# Reading an antibody interface on a DUF5055 protein

The site on this DUF5055 domain-containing protein posed a problem of mixed chemistry. Its largely helical surface placed greasy side chains among amides, hydroxyls and charges. A binder had to bury nonpolar surface while compensating any polar groups that it cut off from water.

Target sequence: MAAKVINFHSPDGKNTYELTFTRESAEATERNGFQIYEFSNGINPVKNTKALFYGAFIARNKGIKRNAVDDMLDHIEDKEGLIAALMEMYANSIKALIATDEEDKTAKNATWEIV

Starting antibody Fv: VH: QVQLPESGPRLVKPSETLSLTCSVSGESIKNRLSYWTWIRQHPGKGLEWIGNIYYNGDTFYSPSLKTRLTISIDTSKNQFYLRLNSATAADTAVYYCARVALSVKRGVALYGLMDVWGQGTTVTVSS VL: DIVMTQSPLSLPVTPGEPASISCRSSQSLVRSRGFSYLDWYLQKPGQSPQLLIYLASIRASGVPDRFSGSGSGTYFTLKISRVEAEDVGVYYCMQSVQVPWTFGQGTKVEIK

This is the structural model for those sequences.
């Protein structure tokens, strides 16, 4: 399943970043402070918004600094729309992670033998 | 089909601990797009939220119950639990567990829906 | 705590007629601009509550279109365009904008 990609144009017009979530970057997003349980309850909204936004960069924009991404957050047309789209992408990447865990219980993935 | 049967003692003596179990079937309790809640319904007074728990053990508690309340989760048994210490007659109620499903729709940031409820179990606190 | 107040508390109805229930909150239920975190539940006799409406106006899956929700901020209305016998029970509004989550007192809808 290919995750949707958002082309994000920097406020200064110099860069275009591909924003997406993969299984690995969704896990990193959680480790970097995004707590979906808090976000759903309106708890720590600034922390969680920053963490989600930064998390969307890391899969395809290696080496990007957290503070550079955070600085862009206040200069976004339709910020609410972007955050909603990123939240949907994050949720979809978690669904794929959850489905993989369930399928591992069936031993369907790779097989191998000891002779 | 997700089901959430509640179980535990129906009679609790005053000052003792009220303990209930919610057994989740049809879904893994480790689902990162769900969290789990306890609600109670007092005779003649309607519904009261008790608290929530996420699969990692993080909780939010009702402030009025917080000092007596423990909600816990056992992902290996696919169960979560309610313990309410120092029970009084005011704790007499029907107790429900419910799933909160996390969703994103129509440009709204994330929100939760109590879309599946258990059947409820009556607990009476009486000598 | 956000206090949720329902009116009326008892609503006798004739099948086929419309019904309307109001819910007021002591504080705004808006967290994101334009969205109110207000849900409606129906508890039919002998059953657990079931979700009808969320975010003030969105019908839950499988809920008939005779149910509609409206309102924003602090005042909300649930309408049933044509009441059916299966619609009897107690209707609750609930806010989820902040913990503790709080419910209205309930409105008992019953056939005259």
């Amino acid at each position: 399943m290919a995750a949707k990609v958002i082309n994000f144009h920097s406020p200064d017009g110099k860069n275009t970043y591909e924003l997406t979530f993969t299984r690995e970057s969704a896990e990193a997003t959680e480790r970097n402070g995004f707590q979906i349980y808090e976000f759903s309850n309106g708890i720590n909204p600034v922390k969680n918004t920053k963490a989600l936004f930064y998390g969307a960069f890391i899969a395809r924009n290696k080496g990007i600094k957290r503070n550079a991404v955070d600085d862009m957050l206040d200069h976004i047309e339709d910020k609410e729309g972007l955050i909603a789209a990123l939240m949907e992408m994050y949720a979809n990447s978690i669904k794929a992670l959850i489905a993989t865990d369930e399928e591992d219980k069936t031993a369907k993935n790779a097989t191998w033998e000891i002779v | 089909q997700v089901q959430l049967p509640e179980s535990g003692p129906r009679l609790v003596k005053p000052s003792e601990t009220l303990s209930l179990t919610c057994s989740v079937s049809g879904e893994s309790i480790k689902n990162r797009l769900s969290y789990w809640t306890w609600i109670r319904q007092h005779p003649g007074k309607g519904l009261e939220w008790i608290g929530n728990i996420y699969y990692n053990g993080d909780t939010f508690y009702s402030p009025s119950l917080k000092t007596r309340l423990t909600i816990s989760i056992d992902t290996s048994k696919n169960q979560f639990y309610l313990r309410l210490n120092s029970a009084t007659a005011a704790d007499t109620a029907v107790y429900y567990c419910a799933r909160v499903a996390l969703s994103v729709k129509r440009g709204v940031a994330l929100y939760g829906l109590m879309d599946v409820w258990g059947q409820g179990t009556t607990v009476t606190v009486s000598s | 705590d956000i206090v949720m107040t329902q009116s009326p508390l008892s609503l006798p109805v004739t099948p086929g007629e419309p019904a309307s229930i109001s819910c007021r909150s002591s504080q705004s239920l808006v967290r994101s601009r334009g969205f109110s975190y207000l849900d409606w539940y129906l508890q039919k006799p002998g059953q657990s509550p079931q979700l009808l409406i969320y975010l003030a106006s969105i019908r839950a899956s499988g809920v008939p279109d005779r149910f509609s929700g409206s309102g924003s901020g602090t005042y909300f209305t649930l309408k049933i365009s044509r009441v059916e016998a299966e619609d009897v029970g107690v209707y609750y509004c609930m806010q989820s904008v902040q913990v503790p989550w709080t419910f209205g007192q309930g409105t008992k809808v019953e056939i005259k």

Every structure and outcome here was predicted by computation, and none was tested at the bench. Numbering ran sequentially along each chain, without an antibody scheme. Binder residues are marked heavy or light, and all others belong to the target. Each mutant was built on the best design so far, the working design, and compared with it.

## The heavy-chain CDR-H2 and CDR-H3 loops

The first mutant combined heavy Y54M, Y55K and V104M. Heavy Tyr54 had rested against the target's Ile36 and Tyr37, heavy Tyr55 had grazed Glu30, and heavy Val104 had covered Met87 and Glu88. The result was a loss of predicted affinity, and the changes were dropped.

Heavy Met104 also reached Ala91, but heavy Met54 let go of Ile36, heavy Lys55 found no steady partner, and heavy Asp58 came off Tyr37. Looser packing around Ile36 and Tyr37 may have outweighed the added reach, though no change was tested alone.

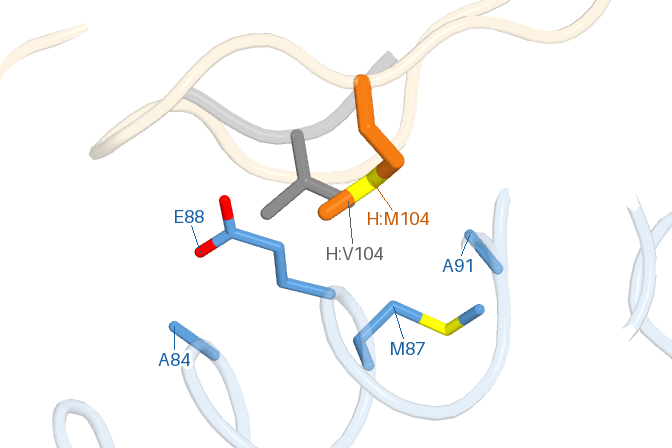
Heavy V104M, with the old side chain gray, the new one orange, and target Ala84, Met87, Glu88 and Ala91 blue. Throughout, dashed lines are the polar contacts of just the one model drawn; the text follows the consensus of the predictions, so the two can differ.

Heavy R106A trimmed a CDR-H3 arginine that had no lasting contact with the target. In the model, binding moved neither up nor down, and the working design stood. Heavy Ala106 was equally unengaged, although heavy Asn31 and Leu33 picked up target Ile98. The arginine's long, charged side chain apparently contributed little.

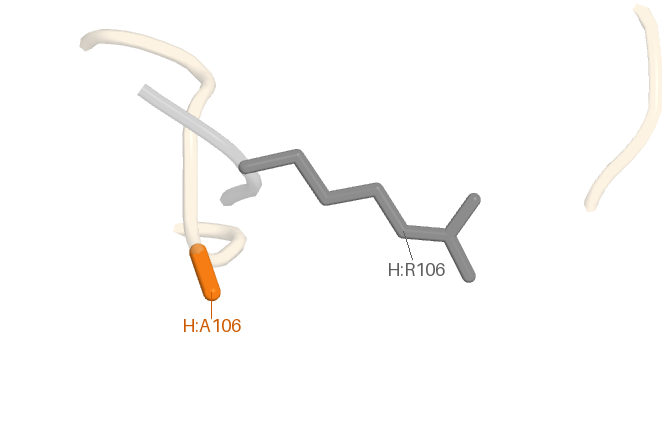
Heavy R106A, with no target residue near enough to be drawn.

Heavy L110S replaced a CDR-H3 leucine that lay against Ile36, Phe39, Ser40 and Met87. Predicted binding suffered badly, so the leucine stayed.

Heavy Ser110 made no steady contact. Elsewhere, heavy Arg32 leaned on Glu30, heavy Tyr111 met Ser40, and heavy Gly107 formed a backbone hydrogen bond to Glu88, but these did not compensate. Leucine probably shielded a mostly hydrophobic patch that serine was too short and polar to cover.

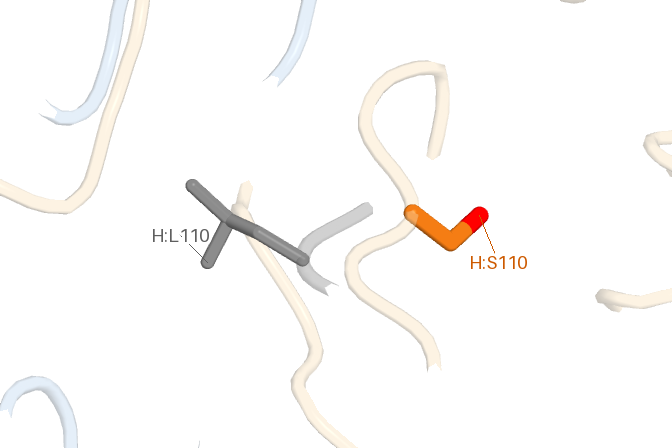
Heavy L110S, with the old binder laid onto the new pose and no target residue close enough to be drawn.

Heavy F60K exchanged a CDR-H2 ring for a flexible cation. The phenylalanine had touched Tyr37, Asn41 and Ile43 and made a backbone hydrogen bond to Tyr37. The change weakened modelled binding and was discarded.

Heavy Lys60 retained only Ile43, and heavy Asp58 now sat near the like-charged Glu38. A thin lysine chain was probably a poor substitute for a broad ring face, and repulsion between the acids may have added to the cost.

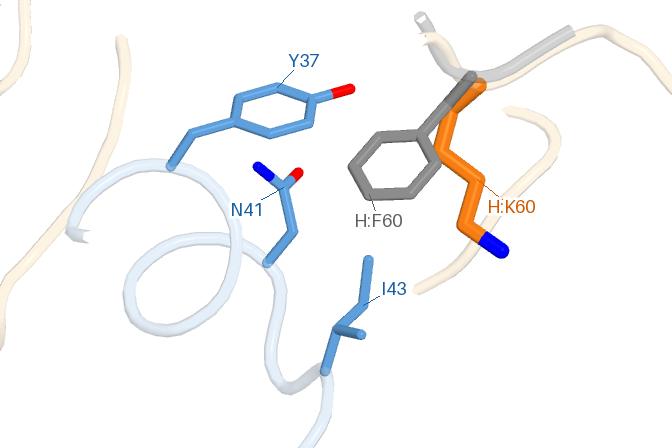
Heavy F60K beside target Tyr37, Asn41 and Ile43.

## The CDR1 loops and CDR-H2

Light S32F put a ring in place of a CDR-L1 serine that had no steady hold on the target. It brought a gain in predicted affinity, and this mutant became the working design.

Light Phe32 settled against Glu80, Ile83 and Ala84. Residues spaced three or four apart share a face of a helix, so one large side chain could cover them together. Newly buried surface was the likely source of the gain.

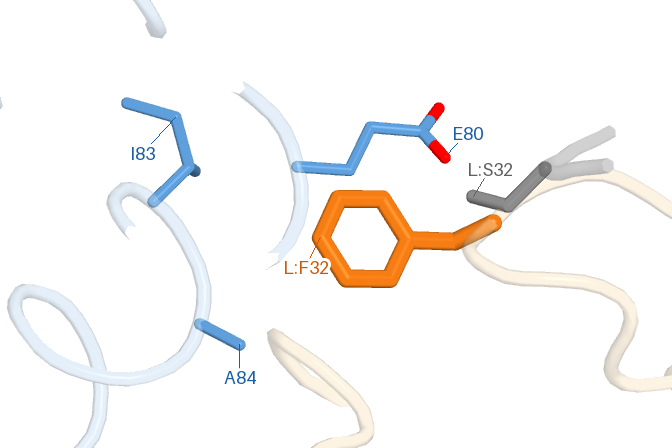
Light S32F beside target Glu80, Ile83 and Ala84.

Heavy L33Y enlarged a CDR-H1 leucine that touched Ile94 and Lys95 in the working design. Computed binding moved sharply downward, and the leucine was kept.

Heavy Tyr33 reached Ile36, Ile94, Leu97 and Ile98, but the whole binder shifted. Some contacts appeared, including hydrogen bonds to the target backbone, while heavy Arg32 lost Ile98, heavy Tyr54 lost Ile36 and heavy Val104 lost Met87. The ring may have fitted only by displacing its neighbours, a reminder that one residue's contacts cannot stand for the whole interface.

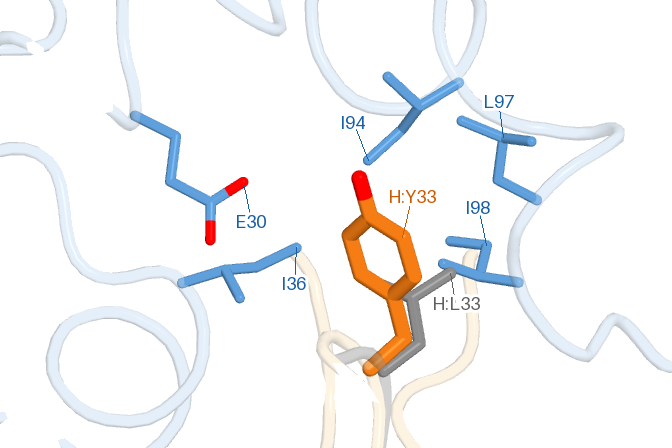
Heavy L33Y, with the old binder laid onto the new pose, beside target Glu30, Ile36, Ile94, Leu97 and Ile98.

Heavy Y55L, D58A and F60V together shrank side chains along CDR-H2. Heavy Tyr55 had brushed Glu30, heavy Asp58 had touched Tyr37, and heavy Phe60 had spanned Tyr37, Asn41 and Ile43. Predicted binding suffered greatly, and none of the changes was retained.

Heavy Leu55 and Ala58 held nothing steadily, while heavy Val60 only grazed Ile43 and lacked the backbone hydrogen bond to Tyr37. Packing also thinned at heavy Tyr54, heavy Leu110 and light Arg31. Uncovering Tyr37 was a plausible cause, though the blame could not be divided.

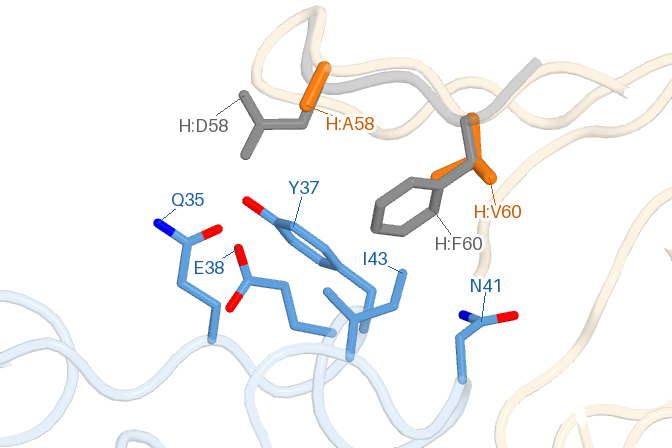
Heavy F60V and D58A beside target Gln35, Tyr37, Glu38, Asn41 and Ile43.

Light R33K preserved the charge of a CDR-L1 arginine that lay on Glu80 and Gly81 and made a backbone hydrogen bond to Glu80. Its effect was to weaken predicted binding, so arginine remained.

Light Lys33 kept the same contacts, which therefore did not explain the loss. Arginine's broader charged group may have been better suited to the acidic neighbourhood of Asp78 and Glu80.

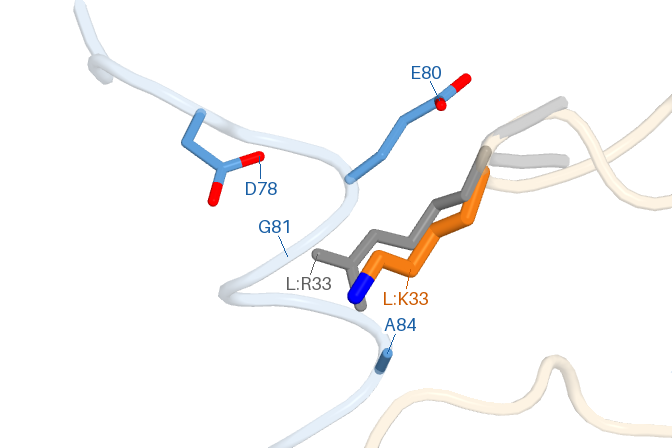
Light R33K beside target Asp78, Glu80, Gly81 and Ala84.

## Both chains around target Tyr37 to Ile43

The next mutant joined heavy D58N and R106A with light W101Y. Heavy Asp58 had rested on Tyr37, heavy Arg106 had no steady partner, and light Trp101 in CDR-L3 had only skimmed Asn41. Predicted affinity rose, and all three changes entered the working design.

Light Tyr101 lay against Asn41 and hydrogen-bonded to it, heavy Asn58 stayed on Tyr37, and heavy Ala106 remained unengaged. Heavy Asn52 gained hydrogen bonds to Tyr37 and Asn41, although heavy Tyr35 lost its bond to Asn41 and some packing on Ile36 and Gly42 disappeared. Better polar pairing probably helped. Since heavy R106A had been neutral alone, the other changes were the likelier contributors, but neither was isolated.

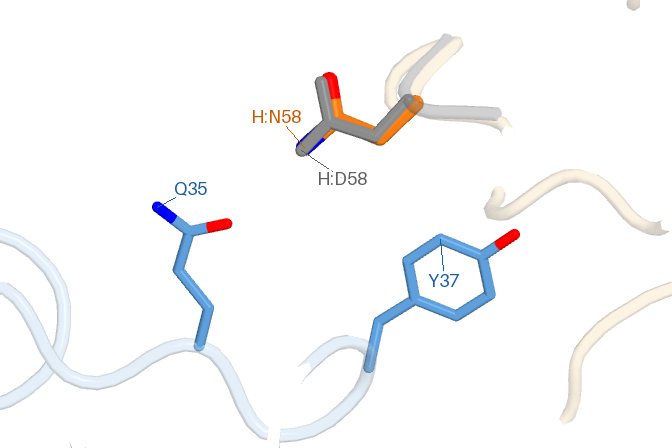
Heavy D58N beside target Gln35 and Tyr37.

Heavy K105T came with light F32Y and S96N. Of the old residues, only light Phe32 had steadily touched the target, at Glu80, Ile83 and Ala84. According to the model, binding moved upward, and the whole set was carried forward.

Light Tyr32 covered Phe39, Glu80 and Ile83, while heavy Thr105 and light Asn96 made no lasting contact. Heavy Ala109 met Phe39, heavy Tyr35 regained its bond to Asn41, and light Tyr101 took over from light Arg31 in bonding to the Ser40 backbone. A closer fit around Phe39 to Asn41 may have explained the gain, whether it came from the new tyrosine or from altered loop shapes.

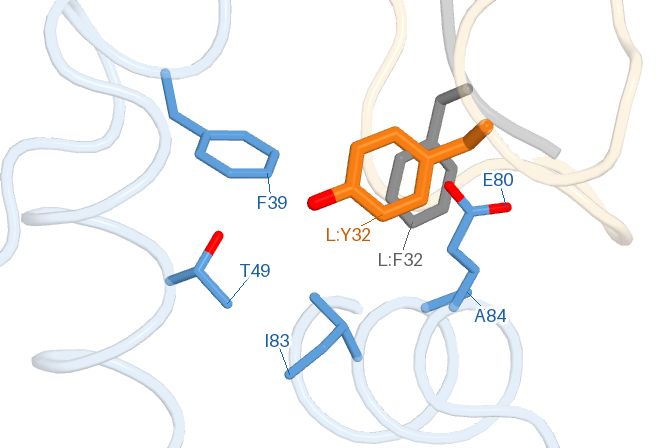
Light F32Y beside target Phe39, Thr49, Glu80, Ile83 and Ala84.

Heavy F60H and L102I were then combined with light Q98R. Heavy Phe60 had by now covered Tyr37, Glu38, Asn41 and Ile43, heavy Leu102 had touched Ile36, and light Gln98 had brushed Asn41 and Gly42. Modelled binding suffered, and the mutant was set aside.

Heavy His60 kept the backbone hydrogen bond to Tyr37 but rested only on Ile43. Heavy Ile102 added Ser40, and light Arg98 merely grazed Asn41. Hydrogen bonds formed to Glu30, Gln35 and Ser40, but heavy Asn52 and Asn58 lost theirs to target Tyr37. The smaller, more polar histidine may have loosened this region, although its companions could also have contributed.

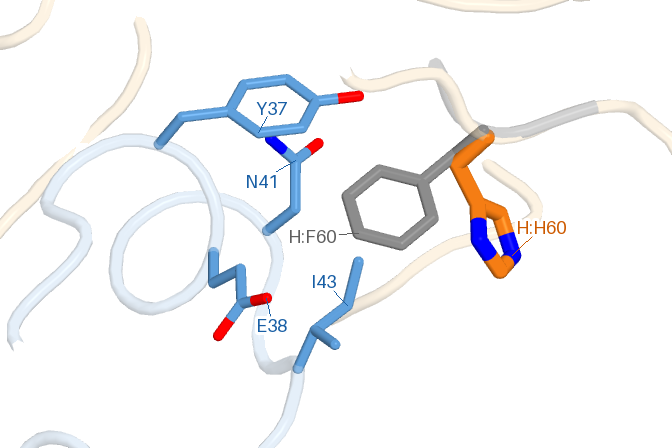
Heavy F60H beside target Tyr37, Glu38, Asn41 and Ile43.

## CDR-L1 and the heavy-chain loops near target Phe39

Light Y32L substituted an aliphatic side chain for the ring lying on Phe39, Glu80 and Ile83. It left predicted binding about as it was, and tyrosine stayed in the working design.

Light Leu32 held Phe39 and Glu80 without Ile83. Heavy Ala109 left Phe39, while heavy Tyr35 bonded to Ser40 and heavy Val104 reached Ala91. With serine, phenylalanine, tyrosine and leucine all considered, nonpolar bulk seemed to matter more here than aromaticity.

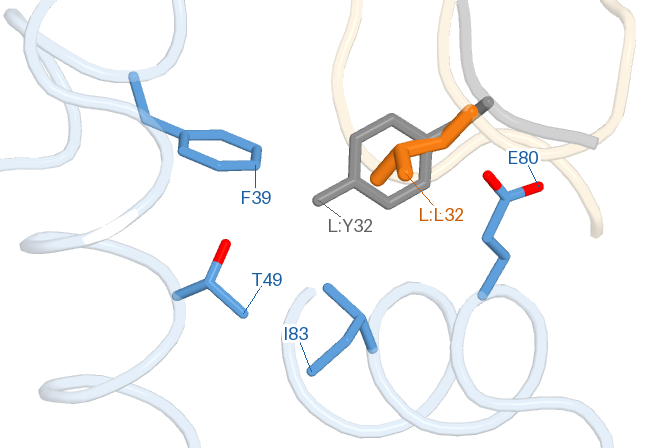
Light Y32L beside target Phe39, Thr49, Glu80 and Ile83.

Light S36N altered a CDR-L1 serine with no stable target contact. Predicted affinity came out roughly level, and the change was not adopted. Light Asn36 was likewise unengaged, while heavy Val104 gained Ala91 and heavy Ala109 lost Phe39. An exchange of small polar residues away from the target probably had little to act on.

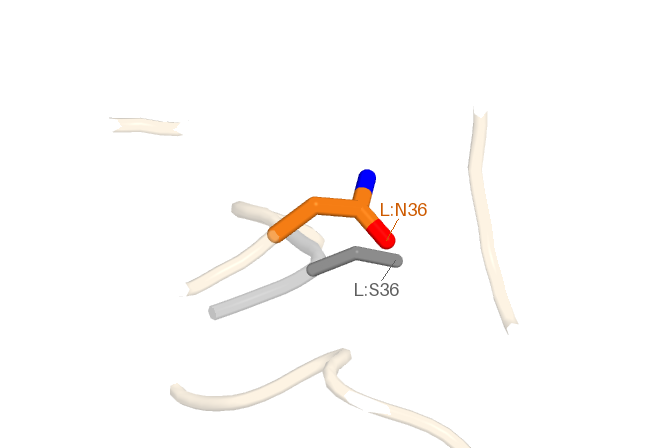
Light S36N, with no target residue near enough to be drawn.

Another mutant combined heavy F60H, L102I and L110S. Heavy Phe60 had covered Tyr37, Glu38, Asn41 and Ile43, heavy Leu102 had touched Ile36, and heavy Leu110 had lain against Ile36, Phe39, Ser40 and Met87. Computed binding moved downward, leaving the working design unchanged.

Heavy His60 touched only Ile43, and the CDR-H2 hydrogen bonds to Tyr37 were lost. Heavy Ile102 added Ser40, and heavy Ser110 touched and hydrogen-bonded to Ser40 but gave up the hydrophobic residues. Lost packing was again the likely cause. The drop was less severe than with heavy L110S alone, but the backgrounds differed, so this did not demonstrate a rescue.

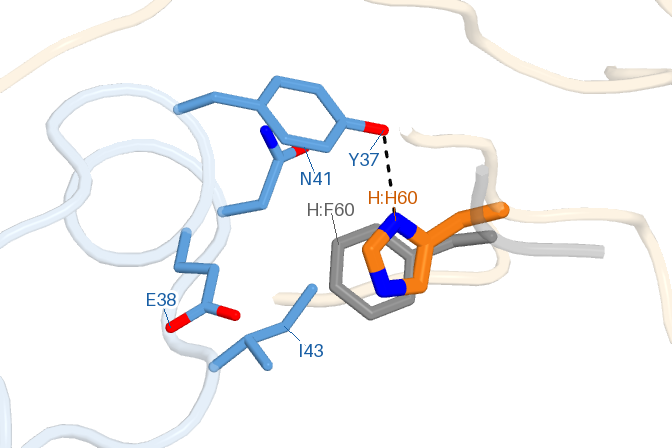
Heavy F60H, shown with target Tyr37, Glu38, Asn41 and Ile43.

## The whole interface

The best design overall carried heavy D58N, K105T and R106A with light S32Y, S96N and W101Y. It was predicted to bind far better than the starting antibody, and its interface was modelled with confidence.

Final design: VH: QVQLPESGPRLVKPSETLSLTCSVSGESIKNRLSYWTWIRQHPGKGLEWIGNIYYNGNTFYSPSLKTRLTISIDTSKNQFYLRLNSATAADTAVYYCARVALSVTAGVALYGLMDVWGQGTTVTVSS VL: DIVMTQSPLSLPVTPGEPASISCRSSQSLVRYRGFSYLDWYLQKPGQSPQLLIYLASIRASGVPDRFSGSGSGTYFTLKISRVEAEDVGVYYCMQNVQVPYTFGQGTKVEIK

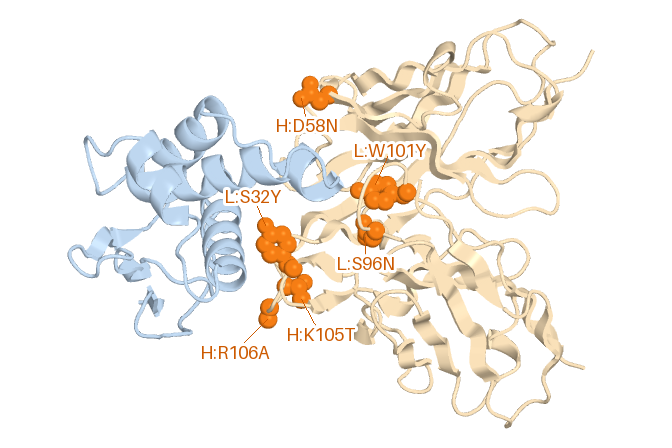
The final complex, with the target pale blue, the binder pale orange, and side chains that differ from the start as orange spheres.

The predictions favored hydrophobic anchors flanked by polar partners. Heavy position 110 was best served by leucine over Ile36, Phe39 and Met87, and heavy position 60 by phenylalanine across Tyr37, Asn41 and Ile43. Light position 32 rewarded a bulky, largely nonpolar side chain near Glu80, aromatic or not. Light position 33 did better with arginine, which formed a salt bridge to Asp78 in the final model, as heavy Arg32 did to Glu30. Around Tyr37 and Asn41, the favored design offered neutral hydrogen-bonding groups from heavy Tyr35, Asn52 and Asn58 and light Tyr101, though their separate contributions were untested.

The predictions argued against serine at heavy position 110, smaller or more polar residues at heavy position 60, tyrosine in place of heavy Leu33, lysine in place of light Arg33, and combinations that loosened the hold on target Tyr37.